Scientist: The target is a nucleotidyltransferase domain-containing protein from the TACK group: MLREPLRQILSKENVRDLTEELTQLLENIAKTYKPLKIVITGSLAEDKFVRGLSDIDVLVVVKEMRENMERFLMHSIKDVDVEITIVSEKELEEAIKRGNEFYIQAIEKGIVVYTS

The starting minibinder is: NQTRTVEVPVDDEDSPDGRPYTVEYLLTERTDDNGKPYYAIEVNYGDDEDLARRGIRMIIAELEADLAEAEADEDAGEEAYLLRRQIKELKKML

Here is the predicted structure of the unmutated complex.
């Protein structure tokens, strides 16, 4: 279920025009991967997004990775790259334990926009 | 598609047969939704994930040097973009 924080993020002037396409993309990801949660992270989550320069970073947390599941996906919505990272709950825990800054920042500063 | 390797220096206790630990990675040309090419990176971690991640750090260091060179060249904007994406993806594997 997409959550109210997503609506708030997408109401801002610099990303408002992306609302329909980004919402559809996230709904498709939710249907395809049936994740435990989806987290918006990076500059968009930190209110530091610069149109024309920033990417949208999406972390998709699944219960477990399947054999043919891609881990890194790239989409484009208008002029904005959307970078999608798919990890299992176990891989996420291990990466945080190793000190991986991408996942630490996603958990500390990211905005959960979907939960199963 | 380009298969590349990096050899990670190891202590004798980490290499029982005396050989360096080799990390293989594959650069695959992909096309995004707008027809724009980019390189996806796949790393073969092998039997020792810690040594493989050390190899990934070596690859990142090499690409960061290449990126610094590309950023100093005003005609190398596309190369710099591709390098930034490769480095970002590799950092997610550490």
């Amino acid at each position: 279920m997409l959550r109210e924080p997503l609506r708030q993020i997408l109401s801002k002037e610099n990303v408002r025009d992306l609302t329909e396409e980004l919402t559809q993309l996230l709904e498709n990801i939710a249907k395809t991967y049936k994740p435990l949660k989806i987290v918006i992270t990076g500059s968009l989550a930190e209110d530091k997004f610069v149109r024309g320069l920033s990417d949208i970073d999406v972390l998709v947390v699944v219960k477990e990775m399947r054999e043919n599941m891609e881990r890194f996906l790239m989409h484009s919505i208008k002029d904005v790259d959307v970078e999608i990272t798919i990890v299992s709950e176990k891989e996420l825990e291990e990466a945080i334990k190793r000190g991986n800054e991408f996942y630490i920042q996603a958990i500390e500063k990211g905005i959960v926009v979907y939960t199963s | 598609n380009q298969t590349r390797t990096v050899e990670v220096p190891v202590d004798d206790e980490d290499s029982p047969d005396g050989r360096p630990y080799t990390v293989e990675y594959l650069l695959t040309e992909r096309t995004d939704d707008n027809g724009k090419p980019y390189y996806a990176i796949e790393v073969n971690y092998g039997d020792d994930e810690d040594l493989a991640r050390r190899g990934i750090r070596m690859i990142i260091a090499e690409l960061e040097a290449d990126l610094a060179e590309a950023e100093a060249d005003e005609d190398a904007g596309e190369e710099a973009y591709l390098l930034r994406r490769q480095i970002k993806e590799l950092k997610k594997m550490l």

Colleague: Every structure and binding outcome here is computed rather than measured.

Scientist: The binder's Arg53, in helix 1, rests against the target's Arg98 despite their like charges. I'm curious whether changing arginine 53 to aspartate leaves the target bound more firmly.

Colleague: No, less firmly, by prediction, so Arg53 stays. Aspartate makes no lasting contact. Its charge complements Arg98, but it is probably too short to reach.

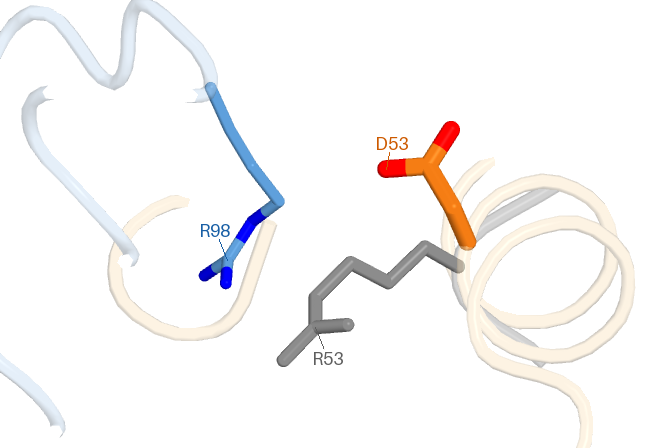
Arginine 53 to aspartate near the target's Arg98, with the old side chain gray, the new one orange and target residues blue. Only one of the repeated predictions is pictured each time, with dashes for its possible hydrogen bonds; the discussion ignores those that don't recur across predictions.

Scientist: Lys92, in binder helix 2, touches the target's Phe72 and Phe102, forms a salt bridge with Glu83, and hydrogen-bonds to Thr85 and, through its backbone, Tyr103. How does lysine 92 to glutamate change affinity?

Colleague: Predicted affinity falls sharply, so lysine stays. No reliable bound arrangement emerges, though repulsion from the target's Glu83 is a plausible cause.

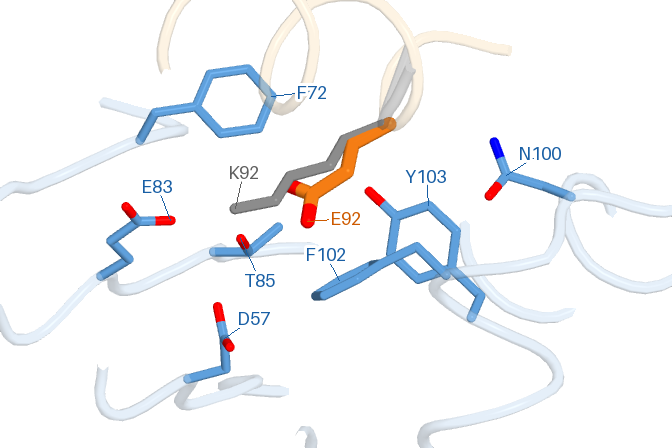
Lysine 92 to glutamate, laid onto the earlier pose, with target residues including Phe72, Glu83 and Phe102.

Scientist: Next door, the binder's Lys91 hydrogen-bonds through its backbone to the target's Asn100. Would lysine 91 to leucine be a step backward?

Colleague: No, the prediction is more like standing still, and leucine isn't adopted. The bond survives, presumably because it needs no particular side chain.

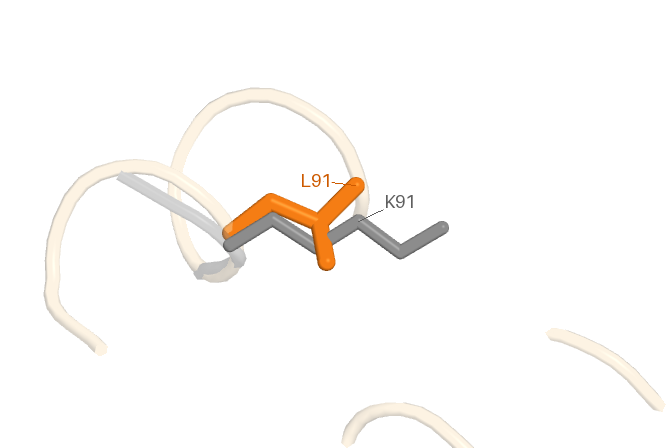
Lysine 91 to leucine, with no target residue close enough to show.

Scientist: Tyr38, on binder strand 3, lies against the target's Met74. What's tyrosine 38 to tryptophan likely to do to binding?

Colleague: It is predicted to enhance it, and this mutant becomes the working design. Tryptophan reaches the target's Phe72 and Leu73 as well as Met74, so the larger ring probably buries more of that hydrophobic strand. The binder's Asp32 and Asn34 also gain hydrogen bonds to the target's Ser76 and Lys78 backbone, respectively.

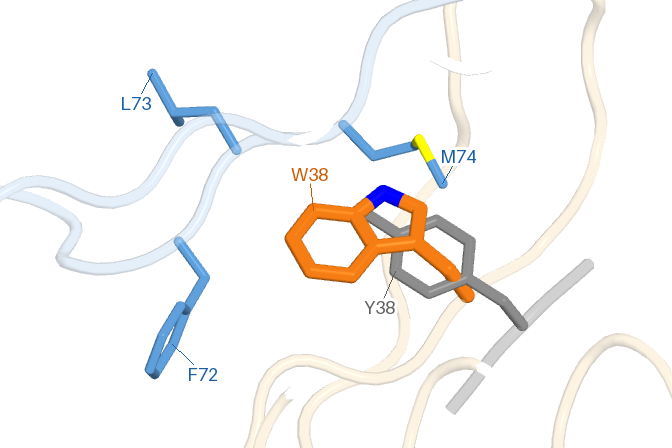
Tyrosine 38 to tryptophan beside the target's Phe72, Leu73 and Met74.

Scientist: The binder's loop residue Val10 has no lasting target contact, while Glu89 in helix 2 touches the target's Phe72. Does the mutant with valine 10 to glutamate and glutamate 89 to histidine bind less well than the working design?

Colleague: Yes, less well in the prediction, so both are dropped. Glu10 makes no contact either, and His89 still meets Phe72. The contacts don't explain the loss or single out either mutation.

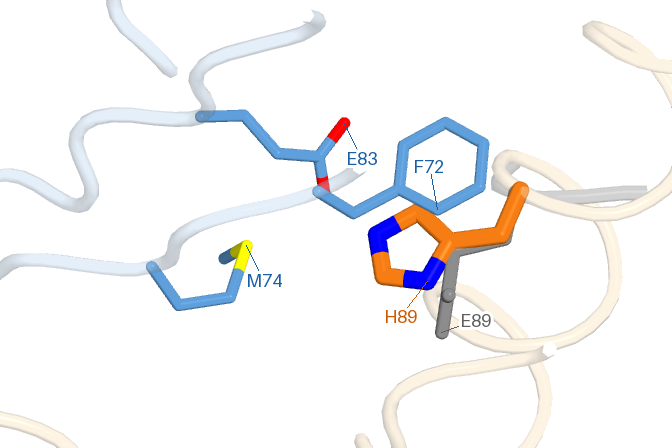
Glutamate 89 to histidine with the target's Phe72, Met74 and Glu83.

Scientist: I wonder whether glutamate 89 to glutamine alone, at that same contact with the target's Phe72, gives a firmer hold.

Colleague: No, the modelled hold is about as firm, so Glu89 stays. Glutamine keeps the contact, suggesting that it doesn't depend on charge. The binder's Asn34 loses its bond to the target's Lys78 at no evident cost.

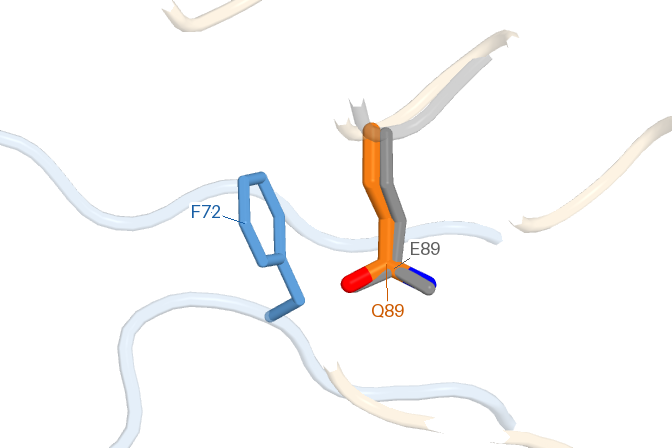
Glutamate 89 to glutamine beside the target's Phe72.

Scientist: The binder's Arg53 touches the target's Arg98, and Arg85 in helix 2 touches the target's Met74 and pairs with Glu83. How do arginine 53 to histidine and arginine 85 to proline together change affinity?

Colleague: They are expected to lower it greatly, and neither is kept. The Arg98 and Met74 contacts persist, but the salt bridge goes and the binder shifts. Proline may distort the helix, although its effect can't be separated from histidine's.

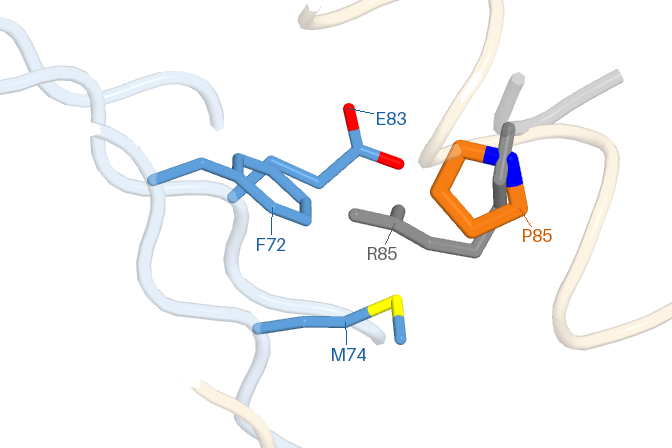
Arginine 85 to proline with the target's Phe72, Met74 and Glu83.

Scientist: Arg30, on binder strand 2, forms a salt bridge with the target's Glu70, and Tyr81 in helix 2 touches and hydrogen-bonds to the target's Asp81. Would arginine 30 to glutamate plus tyrosine 81 to arginine be a step backward?

Colleague: Yes, predicted binding worsens badly, so both are discarded. Arg81 pairs with Asp81, but Glu30 loses Glu70. The binder also moves, bringing its Glu49 and Glu89 near the target's Glu94 and Glu83. The lost pairing and added repulsion may outweigh the new bridge.

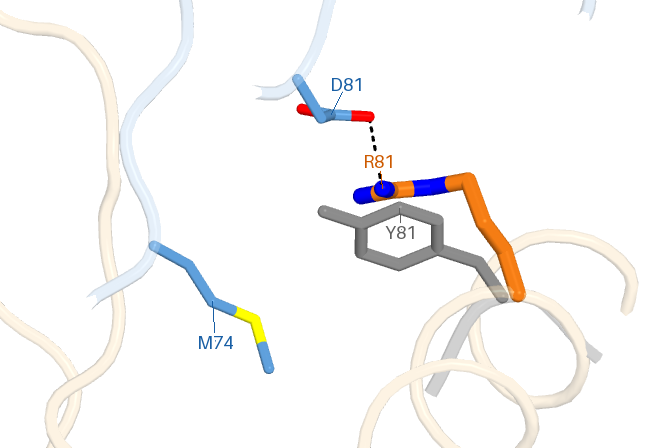
Tyrosine 81 to arginine with the target's Met74 and Asp81.

Scientist: Back at the binder's backbone bond to the target's Asn100, what's lysine 91 to arginine likely to do?

Colleague: Likely nothing, according to the prediction, so Lys91 remains. The bond persists, as with leucine, again suggesting that this side chain matters little. The binder's Asn34 lets go of the target's Lys78.

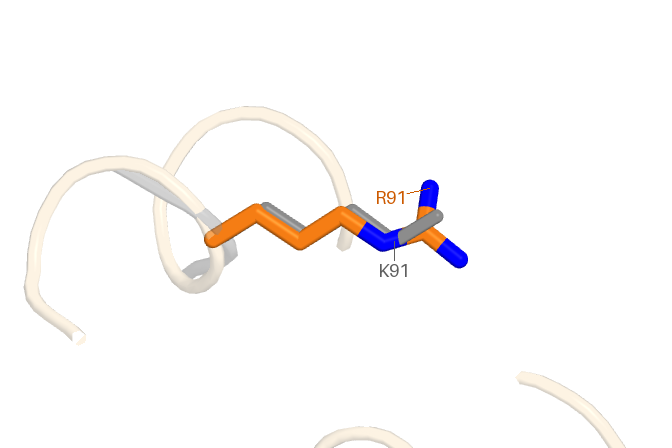
Lysine 91 to arginine, with no target residue close enough to show.

Scientist: Gly18 sits in a binder loop without lasting target contact. Does the glycine 18 to proline mutant bind less well?

Colleague: No, it is predicted to bind better, and becomes the working design. Proline makes no contact either, but the binder resettles. Its Lys36 engages the target's Ser76 and its Trp38 reaches His75, while its Asp32 and Asp33 lose their bonds to those residues. Proline may stiffen the loop, acting indirectly.

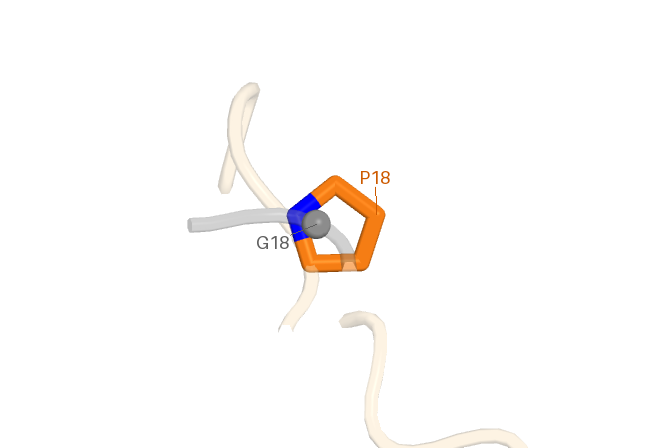
Glycine 18 to proline, with the old binder laid onto the new pose and no target residue nearby.

Scientist: Asp50, in binder helix 1, also lacks a stable contact. I'd like to know whether aspartate 50 to glutamate holds the target more firmly.

Colleague: No, about as firmly in the model, so Asp50 stays. The longer acid still finds no partner.

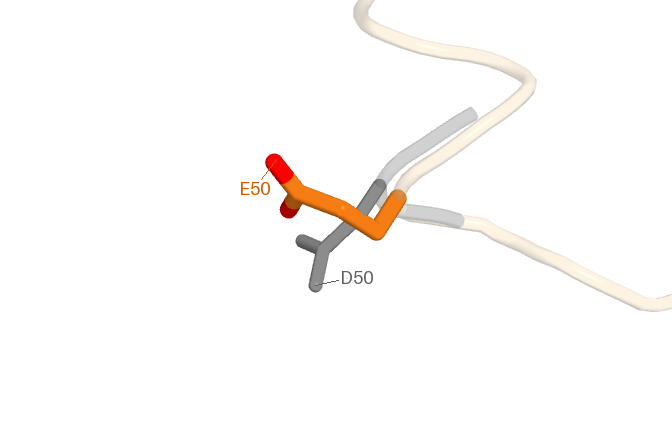
Aspartate 50 to glutamate, with no target residue close enough to show.

Scientist: The binder's Lys92 now lies against the target's Phe72 and Phe102, bonding to Thr85 and, through its backbone, Asn100. How does lysine 92 to isoleucine change affinity?

Colleague: Computed affinity drops steeply, and lysine stays. Isoleucine touches both rings and the target's Tyr103, but lacks the Thr85 bond, and the binder's Val43 loses the target's Arg71. A branched, wholly nonpolar residue may fit this partly polar site poorly.

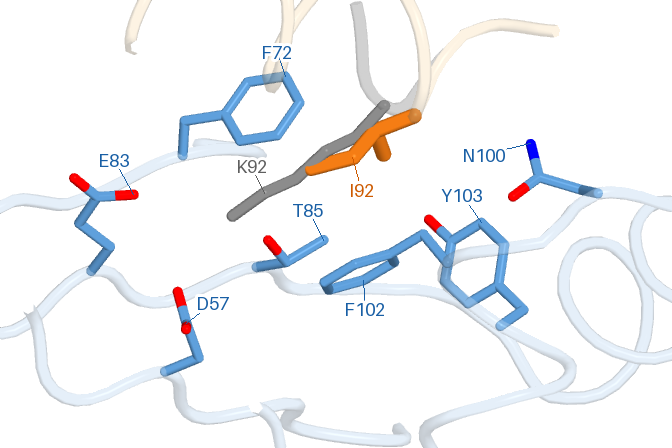
Lysine 92 to isoleucine among target residues including Phe72, Thr85, Phe102 and Tyr103.

Scientist: On binder strand 3, Lys36 touches the target's Ser76 and bonds to its backbone. The binder's Ile41 pairs backbones with the target's Arg71 and Phe72, and touches Phe72 and Met74. Would lysine 36 to arginine with isoleucine 41 to methionine be a step backward?

Colleague: Yes, a large one in predicted binding, so neither is kept. Arg36 trades Ser76 for a salt bridge with the target's Glu21, Met41 retains only Phe72, and the binder's Val43 loses Arg71. The strand pairing seems to loosen, though either mutation could be responsible.

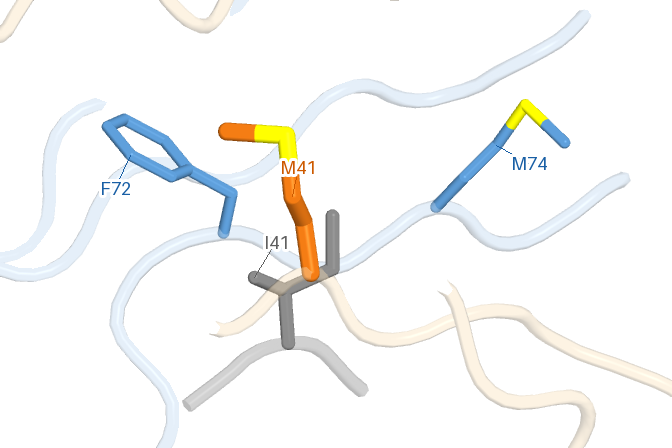
Isoleucine 41 to methionine beside the target's Phe72 and Met74.

Scientist: Returning to the binder lysine that meets the target's Phe72, Phe102 and Thr85, what's lysine 92 to histidine likely to do?

Colleague: Little or nothing to predicted binding, so it isn't adopted. Histidine touches both rings, and its backbone bonds to the target's Asn100 and Tyr103. The Thr85 bond therefore looks dispensable. Unlike glutamate or isoleucine, histidine is polar without being acidic, which may be enough.

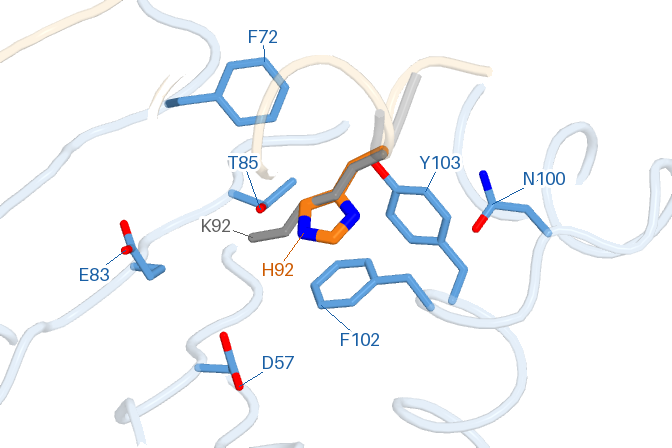
Lysine 92 to histidine among target residues including Phe72, Asn100, Phe102 and Tyr103.

Scientist: The binder's loop residue Tyr45 rests on the target's Arg71. Does the tyrosine 45 to lysine mutant bind less well?

Colleague: Yes, far less well by prediction, so tyrosine stays. Lysine loses the contact and the binder shifts, undoing the contacts gained with Pro18. An aromatic ring can lie against arginine, whereas another positive charge is probably repelled.

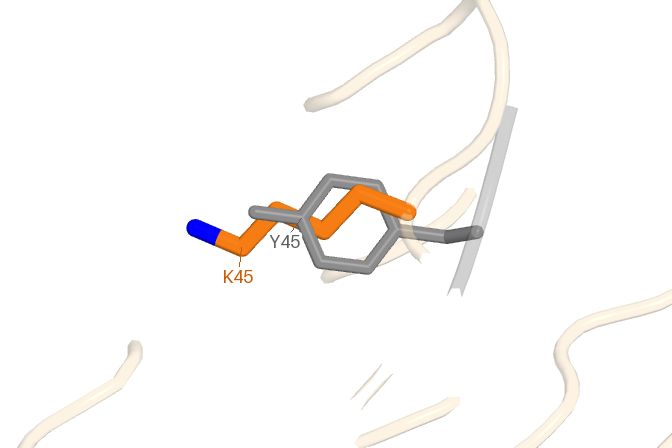
Tyrosine 45 to lysine, with the old binder laid onto the new pose and no target residue nearby.

Scientist: The binder's Glu89 now touches the target's Phe72, Met74 and similarly charged Glu83. I'm curious whether glutamate 89 to tryptophan gives firmer binding.

Colleague: No, it is modelled as about equally firm, and isn't kept. Tryptophan retains those neighbours and hydrogen-bonds to Glu83. The binder's Arg85 and Lys88 gain salt bridges, but contacts with the target's Ser76 and Leu73 disappear, perhaps cancelling the benefit.

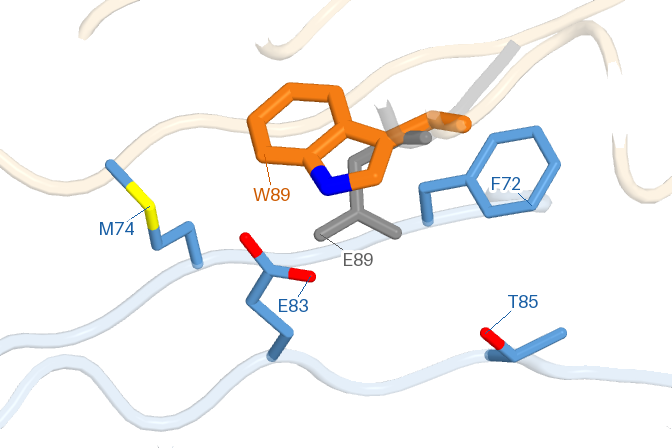
Glutamate 89 to tryptophan with the target's Phe72, Met74, Glu83 and Thr85.

Scientist: Glu42, on binder strand 3, touches the target's Asn68 and Glu70, so like Glu89 it faces another acid. How do glutamate 42 to glutamine and glutamate 89 to histidine change affinity?

Colleague: They are predicted to raise it, and both are carried forward. Gln42 hydrogen-bonds to the target's Asn68 backbone, and His89 to its Glu83. Relieving repulsion probably helps, but neither mutation earns the credit alone, especially as His89 also appeared in a losing pair.

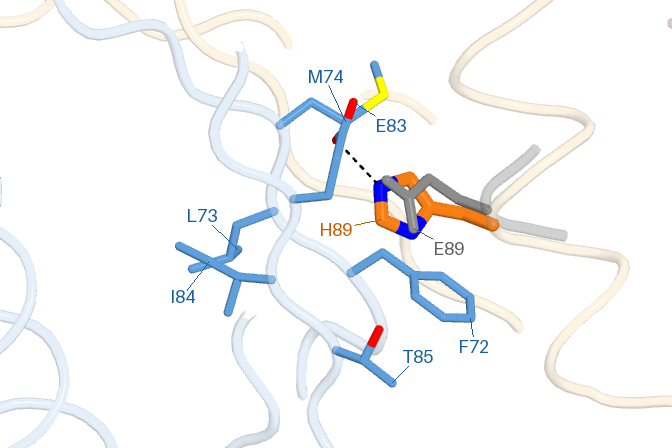
Glutamate 89 to histidine among target residues including Phe72, Met74 and Glu83.

Scientist: Which design is best overall?

Colleague: The one with Pro18, Trp38, Gln42 and His89, which has a confidently modelled interface and is predicted to bind far better than the start: NQTRTVEVPVDDEDSPDPRPYTVEYLLTERTDDNGKPWYAIQVNYGDDEDLARRGIRMIIAELEADLAEAEADEDAGEEAYLLRRQIKHLKKML

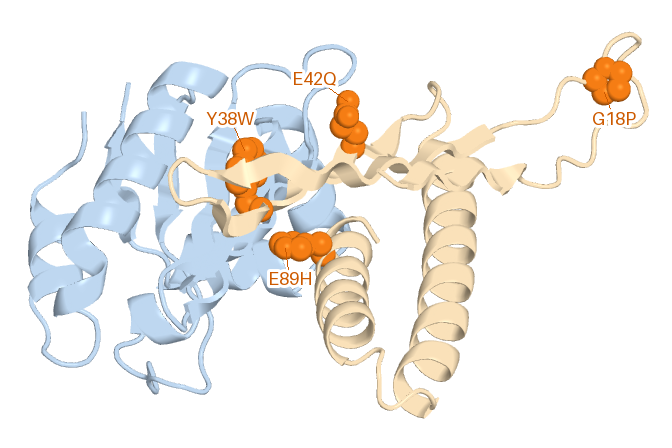
The final complex, with the target pale blue, the binder pale orange and the changed side chains as orange spheres.

Scientist: So what does this target want from a binder?

Colleague: The predictions favor a binder strand paired with the target's Arg71 to Met74, with helix 2 also covering Phe72 and Met74. On the binder, they favor tryptophan at 38, an aromatic ring at 45, arginine's reach at 53 and proline in the loop at 18. Lys36 and Ile41 are worth retaining, though they were only changed together.

Facing the target's acidic Glu70 and Glu83, the favored design keeps Arg30 and Arg85 and has hydrogen-bonding, nonacidic residues at 42 and 89. That evidence comes from paired mutations, and replacing Glu89 alone changes little. Binder position 92 accepts lysine or histidine, while 50 and 91 tolerate the substitutions tried.

The predictions argue against glutamate or isoleucine at 92, lysine at 45, aspartate at 53 and, less certainly, proline within helix 2.